A nanobody on a DUF6883 domain: how single side chains meet a lysine-rich surface

The target is a DUF6883 domain-containing protein from Cyanobacteriota, and the sequence shown may be only one domain of it.

Target sequence: MKIPEDAIIPDPKLTQYLLILKQRNDKSKYLAQGGFYLENWQDLKTAIQNFIKENEAKEDITDEYGTYYKVIGELEGVNYCKLLVVTIWLKRAIDSQFYFVTLKPYRE

The binder is a nanobody of 115 residues, numbered sequentially along its chain rather than by an antibody scheme.

Starting nanobody: QVQLVESGGGLVQAGGSLRLSCAASGFPFRVSEAAWYRQAPGKEREWVAAIDIPLGSTKYADSVKGRFTISRDNAKNTVYLQMNSLKPEDTAVYYCYVGLESGYWGQGTQVTVSA

Backbone model:
Amino acid sequence: MKIPEDAIIPDPKLTQYLLILKQRNDKSKYLAQGGFYLENWQDLKTAIQNFIKENEAKEDITDEYGTYYKVIGELEGVNYCKLLVVTIWLKRAIDSQFYFVTLKPYRE
Amino acid sequence: QVQLVESGGGLVQAGGSLRLSCAASGFPFRVSEAAWYRQAPGKEREWVAAIDIPLGSTKYADSVKGRFTISRDNAKNTVYLQMNSLKPEDTAVYYCYVGLESGYWGQGTQVTVSA
Repeated sequence: MKIPEDAIIPDPKLTQYLLILKQRNDKSKYLAQGGFYLENWQDLKTAIQNFIKENEAKEDITDEYGTYYKVIGELEGVNYCKLLVVTIWLKRAIDSQFYFVTLKPYRE
Repeated sequence: QVQLVESGGGLVQAGGSLRLSCAASGFPFRVSEAAWYRQAPGKEREWVAAIDIPLGSTKYADSVKGRFTISRDNAKNTVYLQMNSLKPEDTAVYYCYVGLESGYWGQGTQVTVSA
């Protein structure tokens, strides 16, 4: 199955989390290898939206918040570099709406 | 209600072992990232180990590599720190830190290693 195209990627996930340099669990340096920075955060949103259209989702686990899905594949950077990532999505128990949770570098 | 409860601390002789536990509730544990920190009296809190709960990958401070092992049990929403070959310099209050974008701190558990 695939994550629905109407899945929600909240803007603060990009502008206040993924693209912000952190001392621990930083995502911003990896995303910068694909040309993603705070000033072009909307390009990252578009890239994630395209990524879920092109890659299958696997149901992972269910808890009281809902059912989590993982999407593994290549995220295409604005510089055409391919970043291998896992994205995690939540189908919320309260409304069945799909929400973006996080993105992580992935290595087999 | 968010809670992180550390347990497993205590007094142990040098060379001994302890296993710390951090039980989590009230937030999405299974997508979180977790770490252990420690703070000795009069010193700043220092990072010890980290685990990416979804992926299972781990990192360690140089001072504990080969002696400490971080792990998780997703069924129990719990993070562990197995501490082997303990030294007096490992004496500290140990804190778990668990979350995703930002995290939550436990109240701490005392570890005392006697010569």

All structures and outcomes here are computed, not measured: each effect is a prediction model's judgement of the interface, and no experiment confirms it.

In the starting model, the nanobody sits on a surface built from helices, strands and loops of the target. Target Lys13, Tyr17 and Lys27 lie in helices; Ile61, Tyr68, Ile88, Val101, Thr102 and Lys104 lie in strands; Lys22, Arg24, Asn25 and Tyr65 lie in loops. The surface therefore mixes positive charge with greasy and aromatic patches. All three binding loops of the nanobody take part. CDR1 reaches Tyr65, Asn25 and the strands, CDR2 lies over Lys104 and Ile88, and CDR3 meets Lys13 and Tyr17. From the framework, Trp47 packs against Arg24. Each mutant below is compared with the incumbent, the best design so far, which at first is the starting nanobody.

The first mutation is Gly26 to Arg, at the start of CDR1. Gly26 has no side chain, and its backbone hydrogen-bonds to target Tyr65. Gly26 to Arg is predicted to destabilize the complex severely, so the incumbent stays. The model finds no reliable placement for the mutant, so its contacts cannot be read. A plausible reason is that a long, charged side chain does not fit where glycine had none.

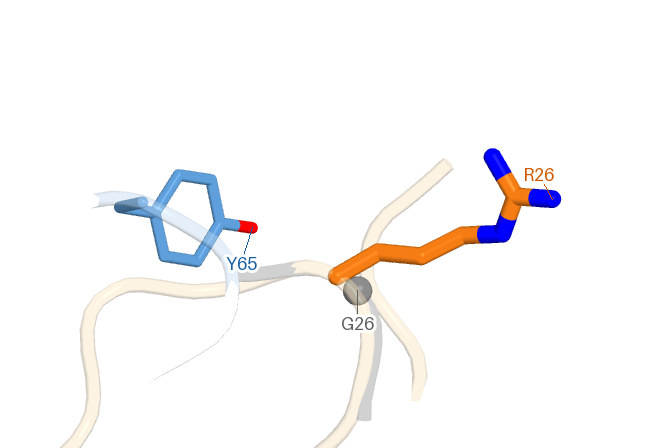
Gly26 to Arg beside target Tyr65, with the old side chain in gray, the new one in orange and the target residue in blue. Throughout, dashed lines are the polar contacts of just the one model drawn; the text counts only contacts that most of the models share.

The next mutation, Leu55 to Asn, is in CDR2, where the leucine packs against target Lys104. Predicted binding after Leu55 to Asn is worse than that of the incumbent, which is kept. Asn55 holds no lasting contact with the target, and neighbouring Asp52 and Pro54 lose their packing on Lys104 and Ile88. Asparagine is polar and offers less greasy surface, which probably weakens this edge of the interface.

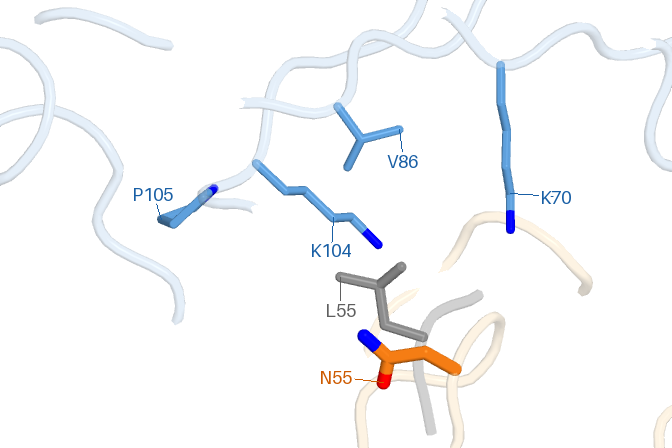
Leu55 to Asn, with target Lys70, Val86, Lys104 and Pro105.

Glu33 to Ser changes a CDR1 residue with many partners. Glu33 forms salt bridges with target Lys27 and Lys104, and it both hydrogen-bonds to and packs on Asn25. Against the target, the Glu33 to Ser mutant is predicted to perform far worse than the incumbent, which remains in place. No trustworthy pose emerges. Serine is short and uncharged, so it cannot replace the salt bridges, and this likely explains much of the loss.

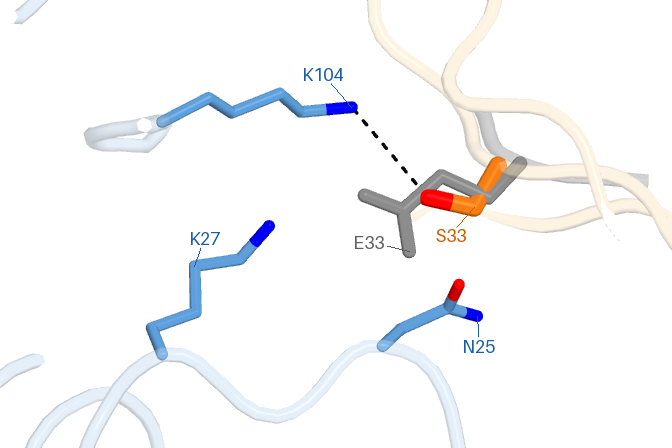
Glu33 to Ser, with target Asn25, Lys27 and Lys104.

Arg30 to Ser shortens another CDR1 side chain and removes its charge. Arg30 packs on target Ile61 and has no acidic partner in the model. Scoring Arg30 to Ser suggests better binding to the target, and this mutant becomes the incumbent. Ser30 still packs on Ile61. Elsewhere, Asn74 also packs on Ile61, while the backbones of Pro54 and Leu100 gain hydrogen bonds to Lys70 and Lys22. With no salt bridge to lose, giving up the arginine's charge probably costs little; why the prediction actually improves is less clear.

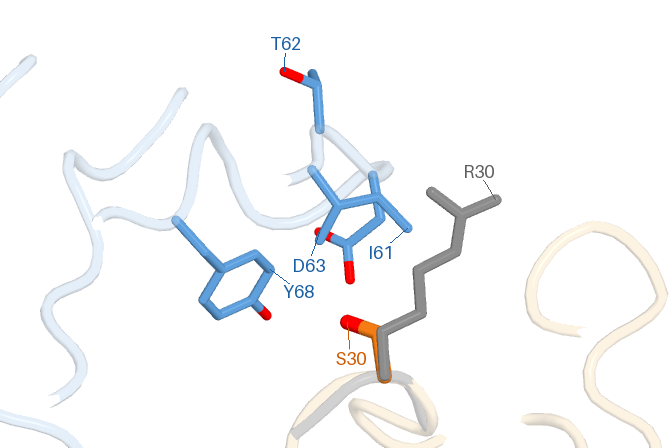
Arg30 to Ser, with target Ile61, Thr62, Asp63 and Tyr68.

Glu101 to Tyr moves attention to CDR3. Glu101 forms a salt bridge with target Lys13, packs on Lys13 and Tyr17, and makes a backbone hydrogen bond to Lys22. Glu101 to Tyr is predicted to destabilize the complex strongly, and the incumbent is retained. The mutant's pose is too uncertain to interpret. Tyrosine brings an aromatic ring but no negative charge, so the salt bridge to Lys13 is probably what is missed.

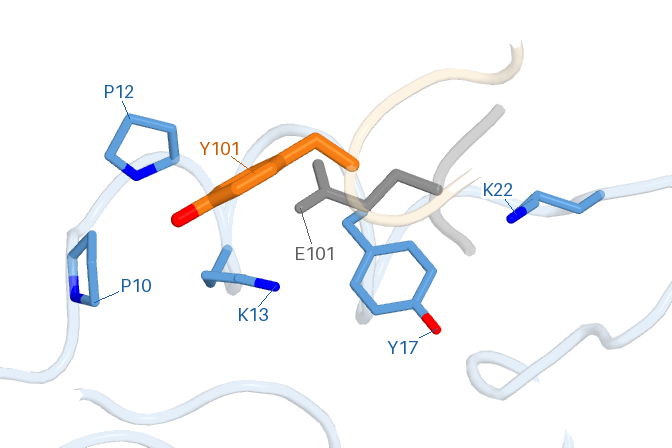
Glu101 to Tyr, with target Pro10, Pro12, Lys13, Tyr17 and Lys22.

Phe29 to Val trims a CDR1 residue that has no lasting contact with the target. Predicted binding after Phe29 to Val is nevertheless far worse than that of the incumbent, which stands. The model cannot place this mutant with confidence either. Interface contacts do not explain the result. Perhaps the large aromatic ring helps hold CDR1 in shape from within the nanobody, a role the smaller valine fills poorly.

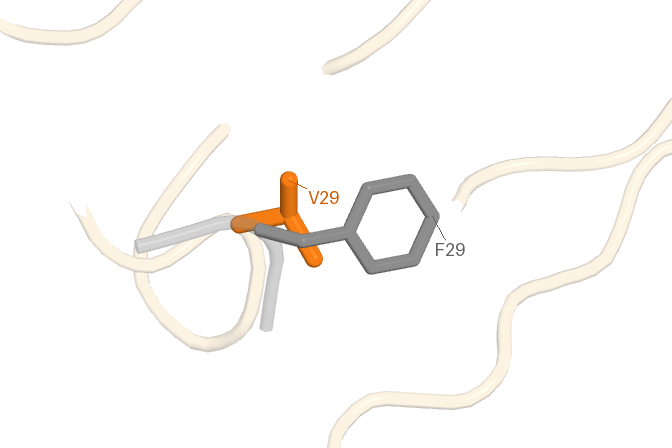
Phe29 to Val, where no target residue lies close enough to be drawn.

Val31 to Trp greatly enlarges a CDR1 residue that packs on target Tyr68 and Val101. Against the target, the Val31 to Trp mutant is predicted to perform far worse than the incumbent, which therefore carries on. There is no dependable pose from which to read new contacts. The likeliest reason is size: tryptophan is much bulkier than valine.

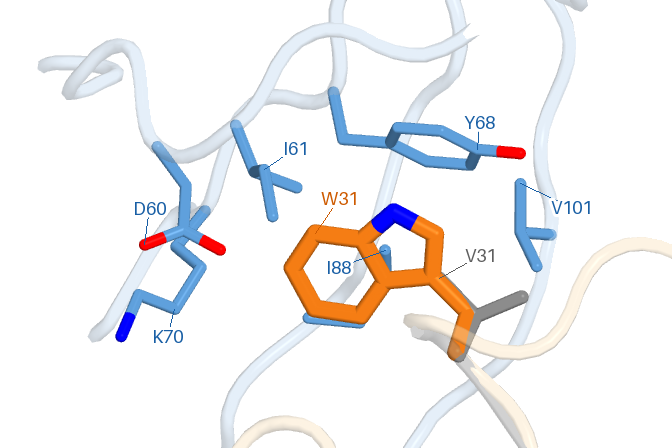
Val31 to Trp, with target Asp60, Ile61, Tyr68, Lys70, Ile88 and Val101.

Pro54 to Tyr places an aromatic residue with a hydroxyl group in CDR2. Pro54 packs on target Ile88, and its backbone hydrogen-bonds to Lys70. Scoring Pro54 to Tyr suggests better binding to the target, and the mutant becomes the new incumbent, carrying both Ser30 and Tyr54. Tyr54 hydrogen-bonds to Asp60 and packs on Asp60, Ile61 and Ile88. The bond to Lys70 goes, as does packing by Ser30 on Ile61, Asp52 on Lys104 and Leu55 on Val86. Tyrosine can pair polar and nonpolar contacts in one side chain, which may outweigh those losses.

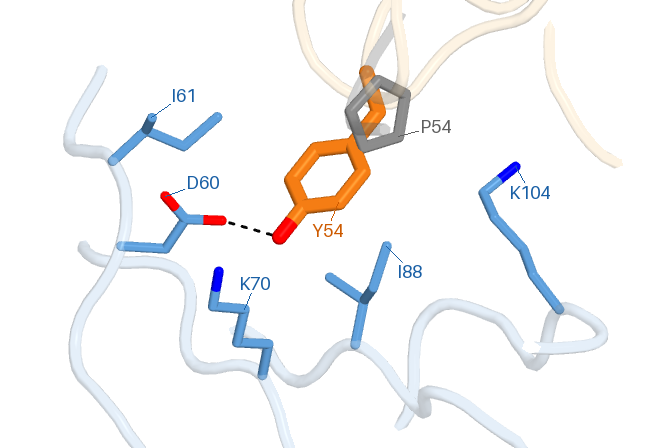
Pro54 to Tyr, with target Asp60, Ile61, Lys70, Ile88 and Lys104.

Ser57 to Thr adds one methyl group at a CDR2 position without a steady target contact. Ser57 to Thr is predicted to leave the stability of the complex essentially unchanged, and the incumbent is kept. Thr57 also makes no steady contact, although Tyr54 now packs on Lys104. So small a change, away from the target, would be expected to matter little.

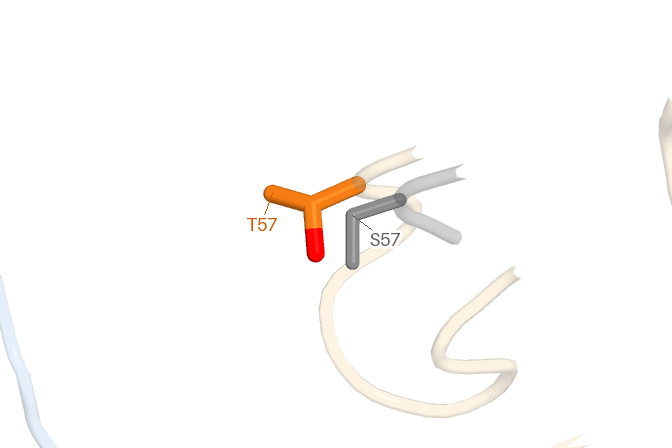
Ser57 to Thr, where no target residue lies close enough to be drawn.

Ser30 to Asn returns to CDR1. In the incumbent, Ser30 only grazes target Ile61, Asp63 and Tyr68. Predicted binding after Ser30 to Asn is about on par with that of the incumbent, which stays. Asn30 packs on Ile61 and hydrogen-bonds to Asp63; Tyr54 also packs on Lys104, and the backbone of Glu101 hydrogen-bonds to Lys22. These added contacts bring no predicted gain, and the model does not show why.

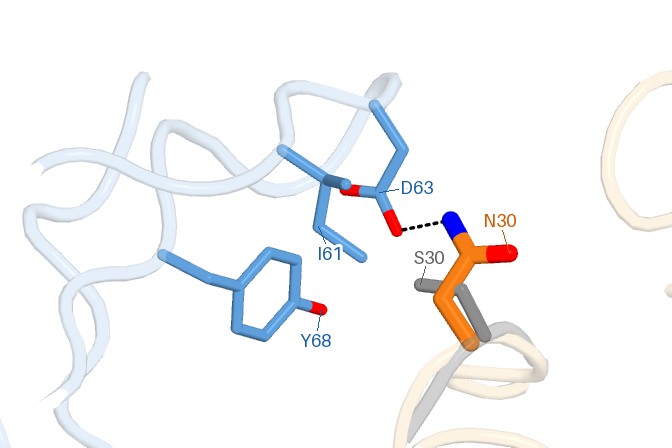
Ser30 to Asn, with target Ile61, Asp63 and Tyr68.

Asp52 to Tyr replaces an acidic CDR2 residue that forms a salt bridge with target Lys104. Against the target, the Asp52 to Tyr mutant is predicted to perform far worse than the incumbent, which is unchanged. Tyr52 does pack on Lys104, but it has no negative charge to offer the lysine. Losing the salt bridge is the probable reason, and packing alone does not appear to make up for it.

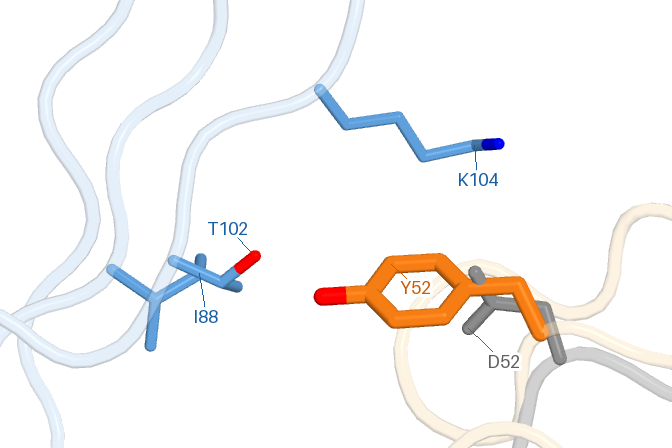
Asp52 to Tyr, with target Ile88, Thr102 and Lys104.

Val31 to Phe tests a larger, aromatic residue where valine packs on target Tyr68 and Val101. Scoring Val31 to Phe suggests poorer binding to the target, and the incumbent holds. Phe31 packs on Ile61, Tyr68 and Ile88, and its backbone hydrogen-bonds to Lys104. Asp52 and Tyr54 gain packing on Lys104, and the backbone of Glu101 gains a hydrogen bond to Lys22. In exchange, the contacts of Phe27 and Pro28 with Tyr65 disappear, as does packing by Tyr54 on Ile61. The ring's extra bulk may disturb its neighbours.

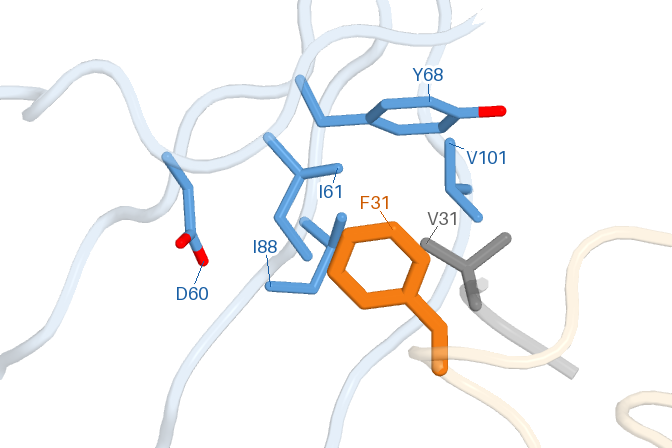
Val31 to Phe, with target Asp60, Ile61, Tyr68, Ile88 and Val101.

Ser30 to Asp puts a negative charge where serine lightly touches target Ile61, Asp63 and Tyr68. Ser30 to Asp is predicted to destabilize the complex severely, so the incumbent remains. The mutant has no pose that can be relied on. Repulsion between the new aspartate and the like-charged Asp63 is a reasonable inference.

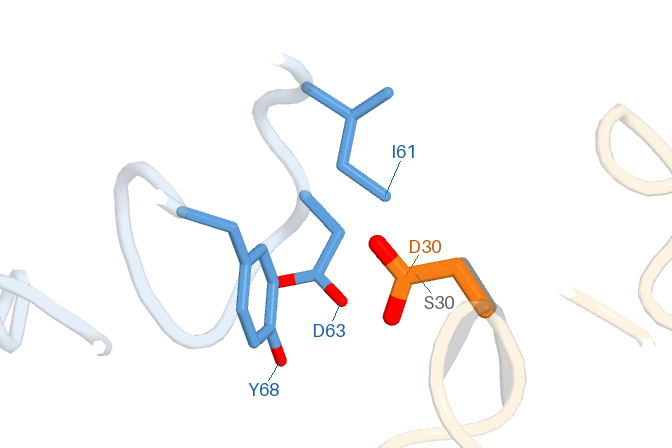
Ser30 to Asp, laid onto the earlier design's pose, with target Ile61, Asp63 and Tyr68.

Ser30 to Arg restores the starting residue at this position, now alongside Tyr54. The serine it replaces has only its light touches on Ile61, Asp63 and Tyr68. Predicted binding after Ser30 to Arg is roughly on par with that of the incumbent, which is retained. Arg30 packs on Ile61, and Asp52 and Tyr54 pack on Lys104, but Val31 loses its packing on Val101. These gains and losses may offset one another.

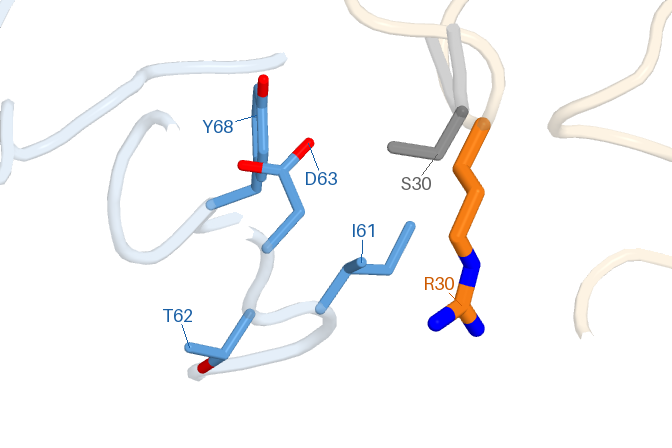
Ser30 to Arg, with target Ile61, Thr62, Asp63 and Tyr68.

Leu100 to Phe alters a CDR3 residue that packs on target Tyr17, Val101 and Thr102. Against the target, the Leu100 to Phe mutant is predicted to perform far worse than the incumbent, which persists. Phe100 keeps its packing on Val101 and gains a backbone hydrogen bond to Tyr17, but its packing on Tyr17 and Thr102 is gone. Val31 also leaves Val101, while Asp52 packs on Lys104 and Tyr54 on Lys70. The larger, rigid ring probably fits this spot less well than leucine.

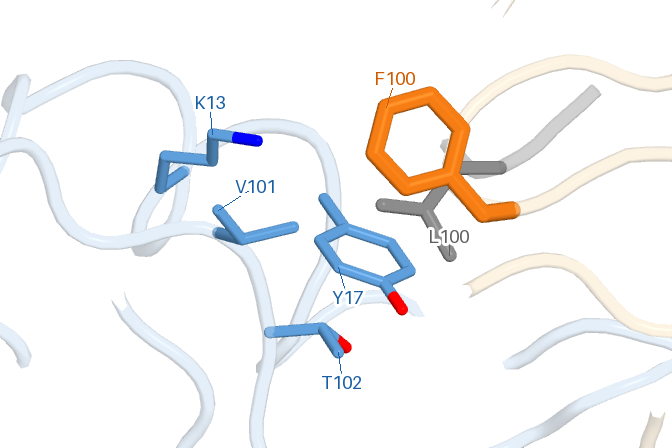
Leu100 to Phe, with target Lys13, Tyr17, Val101 and Thr102.

Phe27 to Trp enlarges an aromatic CDR1 residue whose backbone hydrogen-bonds to target Tyr65. Scoring Phe27 to Trp suggests much poorer binding to the target, and the incumbent is not displaced. Trp27 merely brushes Tyr65 and the hydrogen bond is lost, although Asp52 gains packing on Lys104. The bulkier side chain may shift the backbone away from its partner.

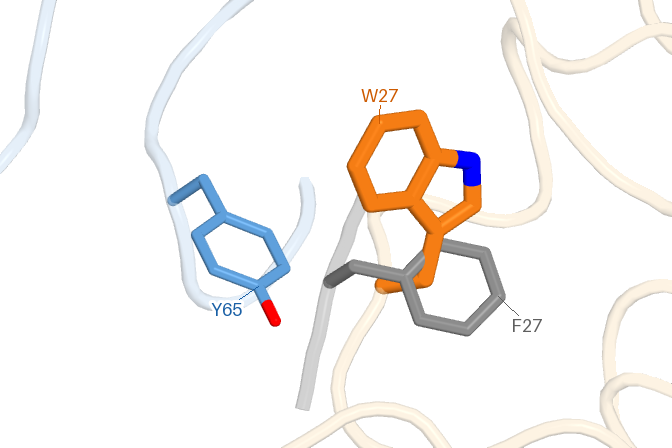
Phe27 to Trp, with target Tyr65.

Glu101 to Arg reverses the charge of the CDR3 residue that packs on target Lys13 and Tyr17 and forms a salt bridge with Lys13. Glu101 to Arg is predicted to destabilize the complex strongly, and the incumbent survives. Arg101 still packs on Tyr17 but loses Lys13; elsewhere, Asp52 packs on Lys104 and Tyr54 on Lys70. Two positive charges repel, so arginine is probably a poor neighbour for Lys13.

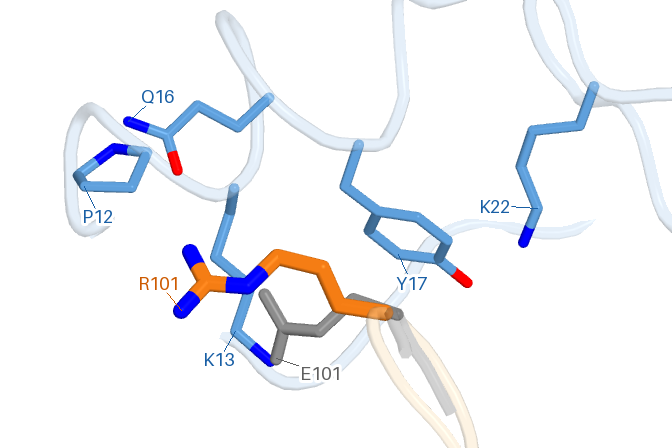
Glu101 to Arg, with target Pro12, Lys13, Gln16, Tyr17 and Lys22.

Ser30 to Ile puts a greasy side chain where serine lightly touches target Ile61, Asp63 and Tyr68. Predicted binding after Ser30 to Ile is about equal to that of the incumbent, which keeps its place. Ile30 packs on all three residues, and the backbone of Glu101 hydrogen-bonds to Lys22. The fuller contact yields no predicted benefit, and the contacts alone do not say why.

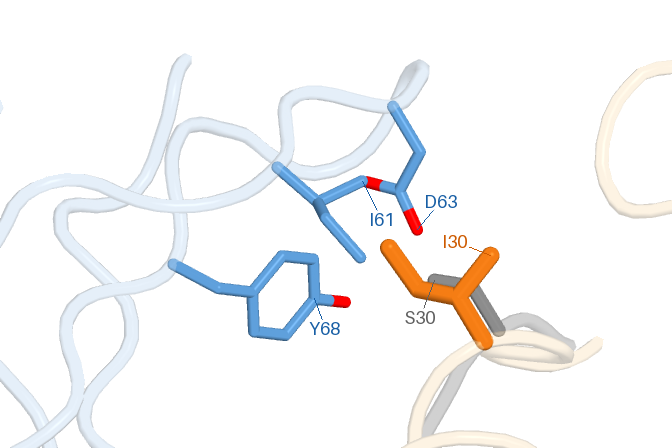
Ser30 to Ile, with target Ile61, Asp63 and Tyr68.

The best design overall is the nanobody carrying Arg30 to Ser and Pro54 to Tyr. It is predicted to bind far better than the starting nanobody, and its modelled interface is confident.

Final nanobody: QVQLVESGGGLVQAGGSLRLSCAASGFPFSVSEAAWYRQAPGKEREWVAAIDIYLGSTKYADSVKGRFTISRDNAKNTVYLQMNSLKPEDTAVYYCYVGLESGYWGQGTQVTVSA

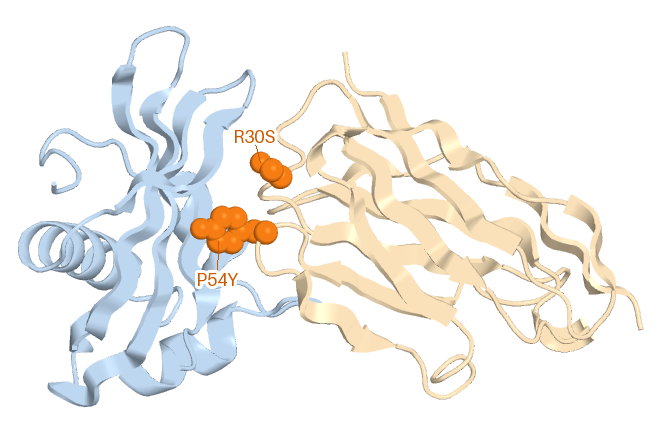
The whole final complex, with the target in pale blue, the nanobody in pale orange and the side chains that differ from the start as orange spheres.

What this target wants from a binder, as far as the predictions show, is negative charge set precisely against its lysines. They favor Glu33 facing Lys27 and Lys104, Asp52 facing Lys104, and Glu101 facing Lys13; every replacement tried at these positions is predicted to be much worse. Between the charges, they favor side chains of fitting size: Val31 against Tyr68 and Val101, where both larger aromatics do worse, and Leu100 against Tyr17, Val101 and Thr102. Leu55 is favored over asparagine beside Lys104. At position 54, tyrosine is favored over proline, with Asp60, Ile61 and Ile88 as its partners.

Position 30 is tolerant once Tyr54 is present: serine, asparagine, arginine and isoleucine come out about equal, but aspartate, close to Asp63, is best avoided. The predictions also favor keeping Gly26, Phe27 and Phe29, even though Phe29 never touches the target. A sound CDR1 may matter as much as the contacts it makes, and added contacts by themselves do not promise better predicted binding.